The target was UPF0235 protein GEU89_05420 from Rhodospirillales.

Target sequence: MGSDGSPFRAARDGLLVDIRLQPGASRVQVDGLAVLDDGVTVLKVRVTEPPEDGKANAALIKLLAKAWKLPKSSLTLVAGHSDRRKTLAVAGEPAELLCDLQHWLAALD

Starting minibinder sequence: SLYDLLTERDQRYFRIKKRWIREAAKTMSIEEIKFQRKDFIELYLSEEYPEEYNNPRYRALGSLYIQLFDEILKERQ

This is the structural model for those sequences.
Amino acid sequence: MGSDGSPFRAARDGLLVDIRLQPGASRVQVDGLAVLDDGVTVLKVRVTEPPEDGKANAALIKLLAKAWKLPKSSLTLVAGHSDRRKTLAVAGEPAELLCDLQHWLAALD
Amino acid sequence: SLYDLLTERDQRYFRIKKRWIREAAKTMSIEEIKFQRKDFIELYLSEEYPEEYNNPRYRALGSLYIQLFDEILKERQ
Repeated sequence: MGSDGSPFRAARDGLLVDIRLQPGASRVQVDGLAVLDDGVTVLKVRVTEPPEDGKANAALIKLLAKAWKLPKSSLTLVAGHSDRRKTLAVAGEPAELLCDLQHWLAALD
Repeated sequence: SLYDLLTERDQRYFRIKKRWIREAAKTMSIEEIKFQRKDFIELYLSEEYPEEYNNPRYRALGSLYIQLFDEILKERQ
């Protein structure tokens, strides 16, 4: 059940989230899940900001912090800064975060 | 002193994020580290987000992250 249905993974001091970001989109949207060619499940996200100068990555963090009702200071990109496929880390208690974000994900439709 | 402008919660998050940023940097190129630095400038220090820009706590966070990235880049030289 690990990566096969969930973009969320427990980690030391928090949670890791696998993301595929589309910058320069026509609208901001969390699109739900996709399974990539290597079998990894990701959360697909669109932002309108362009990829240059950190704009799209900053928009991603602001969007998810708002959606998750978490402080921006608890969110960090830890991989894929210049790549559409990214790993986001969320600081906090891993079991509580996992429970909260899985509920949020289930409510997305 | 900049650290002292943070709430206790943000100080804890900064310490955790500092650890994560340094660990991630071990497998990043210099160019990738520079991209991440730009991400943090945009997030905390951009005038396009006036609520954050005019908030001393966010400016302190931004400055601390920029100092961290500058330390990392110096270490890679």

All structures and binding effects described here were computed, and none was measured.

## Round 1: K17Q

The first mutation, K17Q, was in helix 1 of the binder. The starting design had no reliable docked position, so K17 had no contacts to assign. Once K17Q was made, the predicted interaction with the target was greatly strengthened.

Q17 hydrogen-bonded to the backbone of target S74 and to target T76, which it also lay against. A neutral amide, able to both donate and accept hydrogen bonds, probably suited this spot better than a positive charge. This variant became the reference, the design that further mutations were built on and compared with.

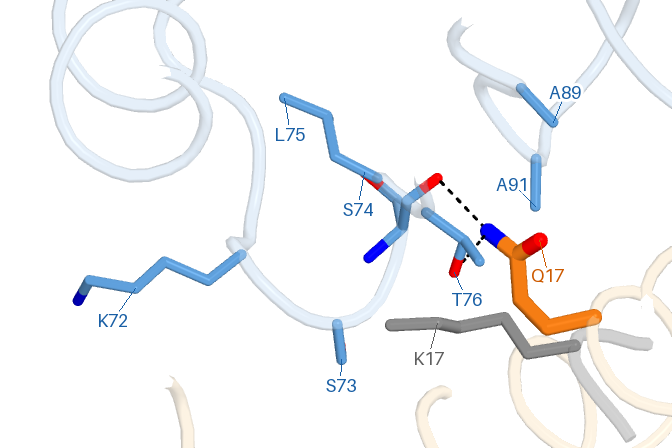
K17Q near target S73, S74 and T76, with the old side chain gray, the new one orange and target residues blue. Here and below, any dashes link polar atoms that lie close in one sampled model; the discussion ignores those that don't recur across predictions.

## Round 2: Q17Y, R19Y, E42I

Q17Y replaced the new glutamine, R19Y removed a salt bridge to target D13, and E42I changed a helix 2 residue resting on target G54, K55 and A58. The variant was predicted to lose a great deal of affinity.

It could no longer be placed reliably on the target and was dropped. Losing the polar contacts of helix 1 was a plausible cause, though no single mutation could be blamed.

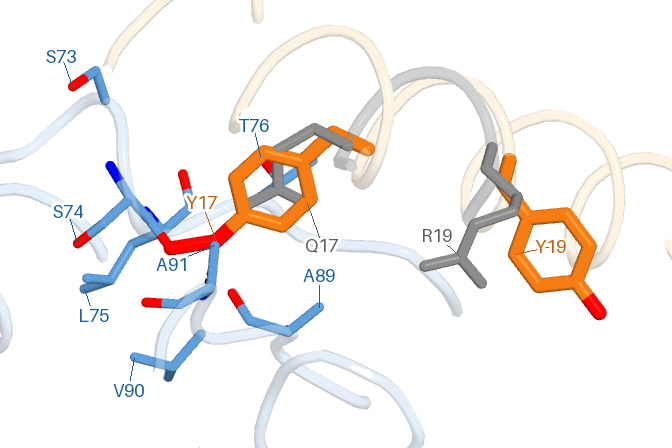
Q17Y and R19Y, with target S74, T76 and A91.

## Round 3: Y13I

Y13I shortened a helix 1 side chain that lay across target P71, S73, S74 and A91. With Y13I, computed binding came out weaker than for the reference.

Isoleucine reached only the two serines, and binder D10 lost its hydrogen bond to target S73. The broad ring seemed better able to span this patch, and Y13 stayed.

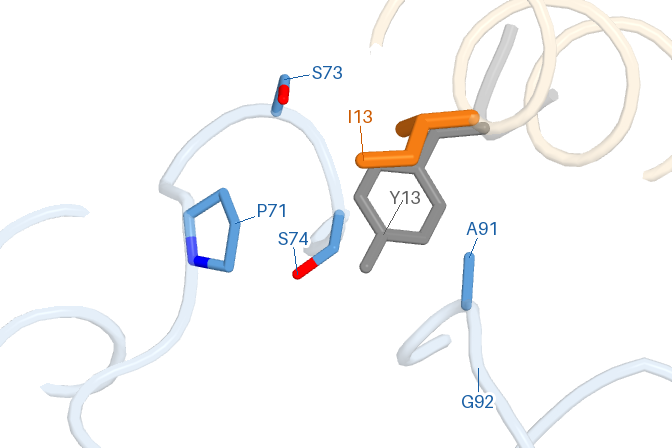
Y13I beside target P71, S73, S74 and A91.

## Round 4: R9D, R12M, E52N

R9D, R12M and E52N came together. Binder R9 had touched target P71, binder R12 had no consistent partner, and loop residue E52 had paired with target K72. Once the three were introduced, the modelled interaction weakened sharply.

No dependable complex remained to explain why, and the mutations were discarded with their separate effects unknown.

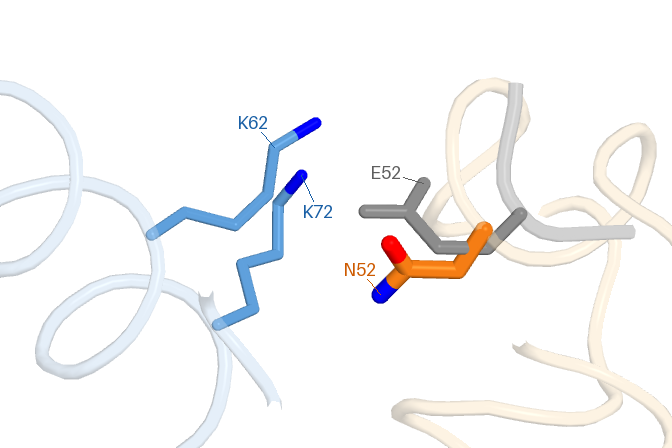
E52N near target K62 and K72, with the variant overlaid on the earlier design's pose.

## Round 5: D39T

D39T altered a helix 2 residue that touched target N57 and hydrogen-bonded to it. When D39T was introduced into the reference, predicted binding improved greatly.

Threonine kept both interactions. Nearby, binder F35 gained contact with target G54 and H81, and binder K38 with target D53, although Q17 lost its hydrogen bond to target T76. A compact, branched, uncharged residue may have let helix 2 sit better beside the acidic D53 loop. The reference now carried K17Q and D39T.

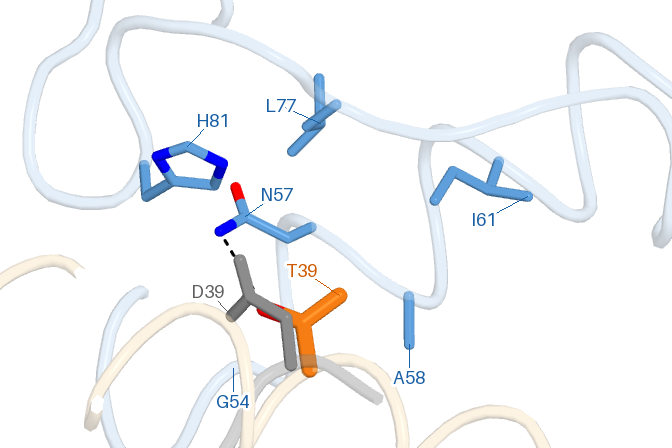
D39T among target G54, N57, A58 and H81.

## Round 6: F35I

F35I removed a helix 2 ring that rested against target G54, H81 and S82. After this mutation, the computed interaction was preserved at about the reference level.

Isoleucine let go of G54 but held the other two, suggesting that the site did not need an aromatic ring. The reference kept F35.

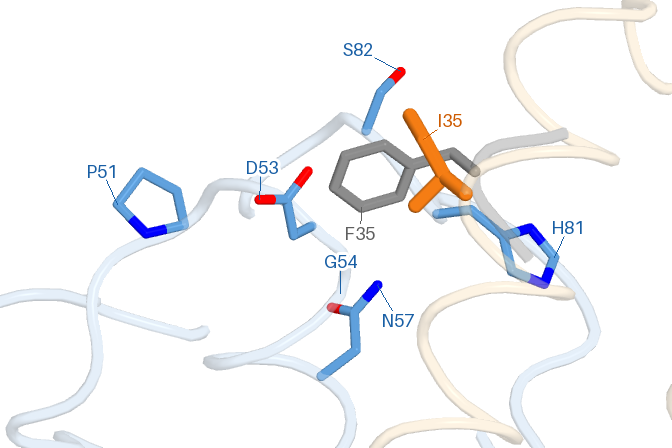
F35I next to target G54, H81 and S82.

## Round 7: Q36F, T39D, E42F

Q36F, T39D and E42F all fell in helix 2. Q36 had hydrogen-bonded to target H81 and the L77 backbone, T39 had bonded to target N57, and E42 had formed a salt bridge with target K55. The variant was expected to lose much of its affinity.

Both phenylalanines found surfaces to lie on, but the polar interactions of Q36 and E42 were gone. Restoring D39 also undid round 5, which alone might have explained the loss. None was kept.

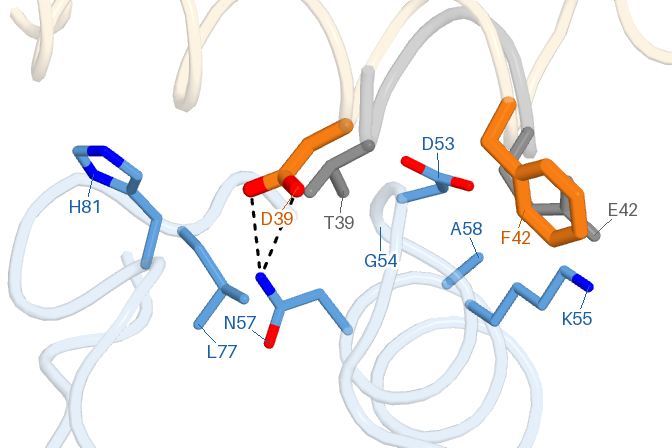
E42F and T39D facing target G54, K55, N57 and A58.

## Round 8: D10R, Y49N, E52D

D10R replaced a hydrogen-bond partner of target S73. In the binder loop, Y49N removed a ring lying against target K62, and E52D shortened an acid bridging target K62 and K72. With these mutations, predicted binding came out weaker.

R10 and N49 only grazed their partners, and D52 paired with K72 alone. Several small losses may have added up, and the reference stood.

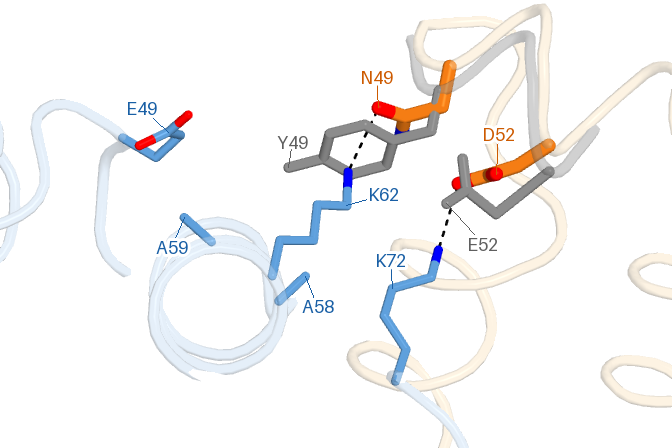
E52D and Y49N near target K62 and K72.

## Round 9: K38A

K38A trimmed a helix 2 lysine that formed a salt bridge with target D53. Once it was introduced, the modelled interaction persisted essentially unaltered.

Alanine still touched D53. The charge pair apparently added little, as is common for salt bridges that compete with water. K38A was not adopted.

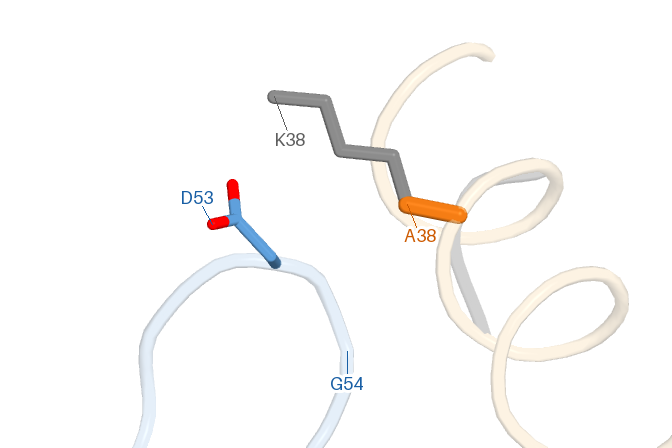
K38A beside target D53 and G54.

## Round 10: T39H

T39H put a ring in place of the threonine bonded to target N57. When it entered the reference, computed binding declined.

Histidine touched target N57 and A58, but its hydrogen bond went to the A58 backbone instead of N57. The larger side chain probably fitted less well despite its added contact, so T39 stayed.

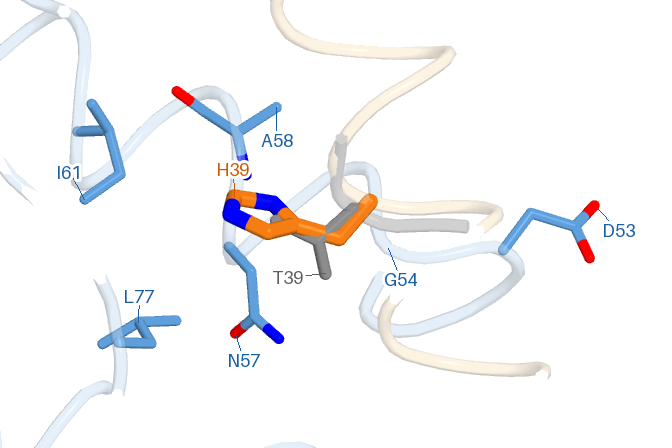
T39H with target N57, A58 and I61.

## Round 11: R9E, T39S, Y65F

R9E reversed a charge against target P71, T39S removed a methyl group beside target N57, and Y65F changed a helix 3 residue that just brushed target S73. Once these were made, the predicted interaction was severely undermined.

S39 kept the hydrogen bond to N57 but lost the packing, E9 hardly reached P71, and F65 had no lasting contact. This fitted a role for the threonine methyl, though the other mutations could have mattered as much. The set was dropped.

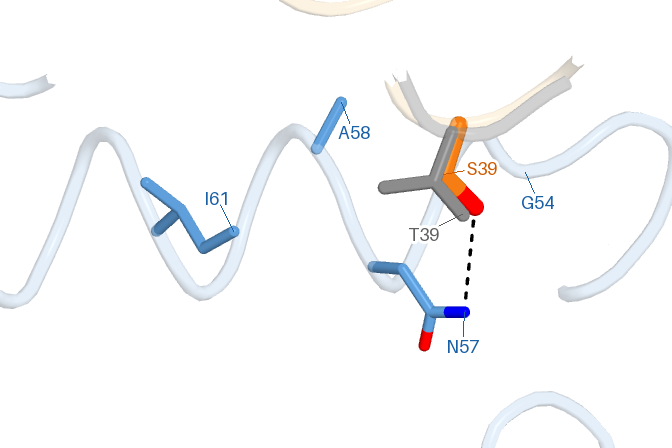
T39S near target G54, N57 and A58.

## Round 12: L43D

L43D placed an acid in helix 2 where leucine had nestled against target A58, I61 and K72. The variant was predicted to suffer a large loss of affinity.

Aspartate gained a salt bridge with K72 but left A58 and I61. The new pair probably could not repay the lost hydrophobic contact and the cost of stripping water from a carboxylate. L43 was retained.

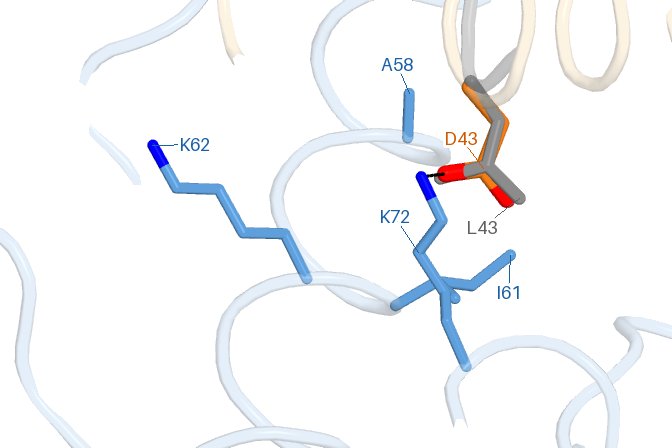
L43D among target A58, I61, K62 and K72.

## Round 13: F35I, Q36M, E52N

F35I and E52N returned, joined by Q36M. F35 had covered target G54, H81 and S82, Q36 had hydrogen-bonded to target L77 and H81, and E52 had bridged target K62 and K72. With all three, computed binding came out stronger than for the reference.

I35 and M36 both lay against target H81, and N52 hydrogen-bonded to target K72. New hydrogen bonds also reached the target backbone, from binder Q17 and Y44 to S73 and from binder Y49 to A59, suggesting a better overall seating. F35I alone had been neutral, so the gain likely involved one of the others or the combination. This variant became the reference.

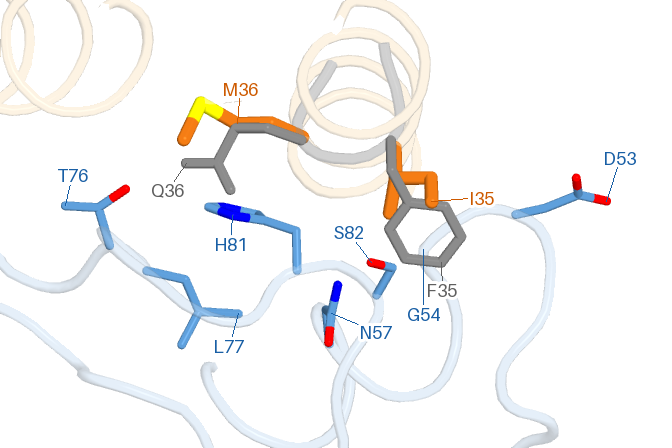
F35I and Q36M around target L77, H81 and S82.

## Round 14: D10Q

D10Q exchanged the helix 1 acid that hydrogen-bonded to target S73 for a longer amide. With it in place, the predicted interaction persisted much as before.

Q10 made only glancing contact with S73, so that hydrogen bond seemed dispensable. The reference kept D10.

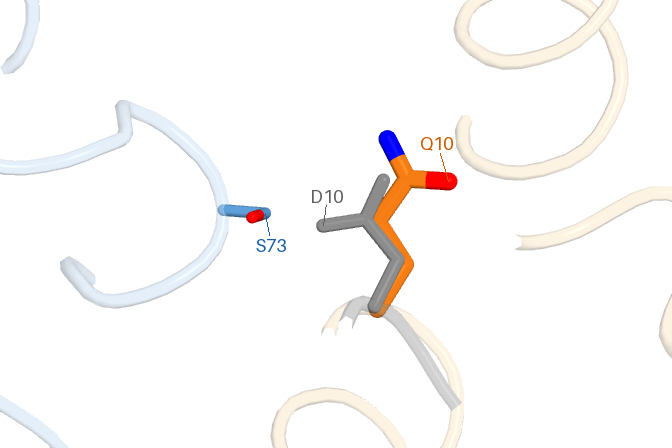
D10Q beside target S73.

## Round 15: E51W

E51W replaced a loop glutamate that paired with target K62 and K72. When it was introduced, modelled binding declined.

Tryptophan found no stable partner, and binder Y49 lost its contacts with target A59 and K62. With position 52 already neutral, the loop probably relied on E51 to balance the two lysines, and it stayed.

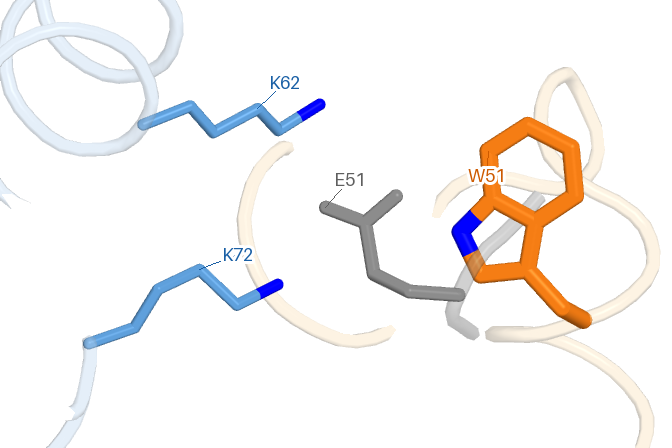
E51W near target K62 and K72.

## Round 16: E32K

E32K reversed the charge of a helix 2 residue that only skimmed target H81 and S82. Once it was made, the computed interaction was heavily undermined.

K32 was just as peripheral, so its own contacts did not explain the result. Elsewhere, binder M28 left target H81, I35 left target S82, and L43 lost a backbone hydrogen bond to target K72. An electrostatic effect or a shift within the binder was possible. E32K was rejected.

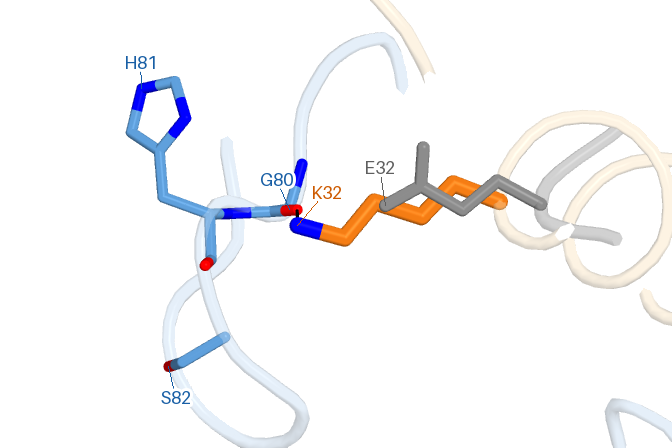
E32K with target G80, H81 and S82.

## The final design

The best design was that of round 13, carrying K17Q, F35I, Q36M, D39T and E52N. It had a confidently modelled interface and was predicted to bind far better than the start.

Final sequence: SLYDLLTERDQRYFRIQKRWIREAAKTMSIEEIKIMRKTFIELYLSEEYPENYNNPRYRALGSLYIQLFDEILKERQ

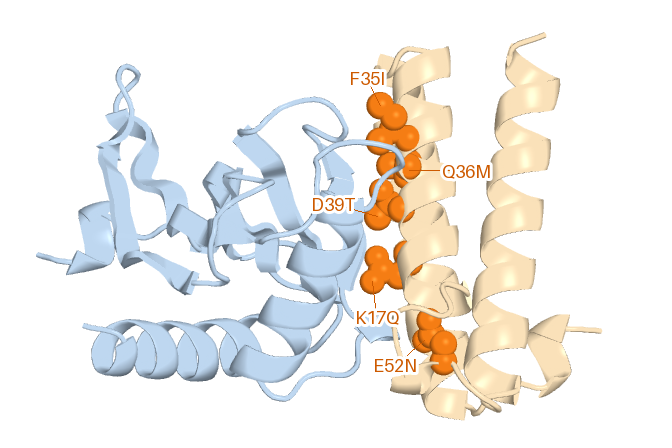
The final complex, with the target pale blue, the binder pale orange and side chains that differ from the start as orange spheres.

## What the predictions favored

The largest predicted gains came from neutral polar residues: glutamine at binder position 17, against target S74 and T76, and threonine at 39, against target N57. The predictions also favored a broad ring at 13 and a hydrophobic residue at 43. Nonpolar side chains at 35 and 36 suited the surface around target H81, while the best loop presented Y49, an acidic E51 and N52 to target K62 and K72. Binder W20 covered target D13, G14 and A89 to A91, but was never varied.

Binder positions 10, 35 and 38 each tolerated a substitution. The choices to avoid, by these predictions, were lysine at 17, aspartate or histidine at 39, isoleucine at 13, an acid at 43, tryptophan in place of the acid at 51, and a positive charge at 32, even though that position hardly met the target.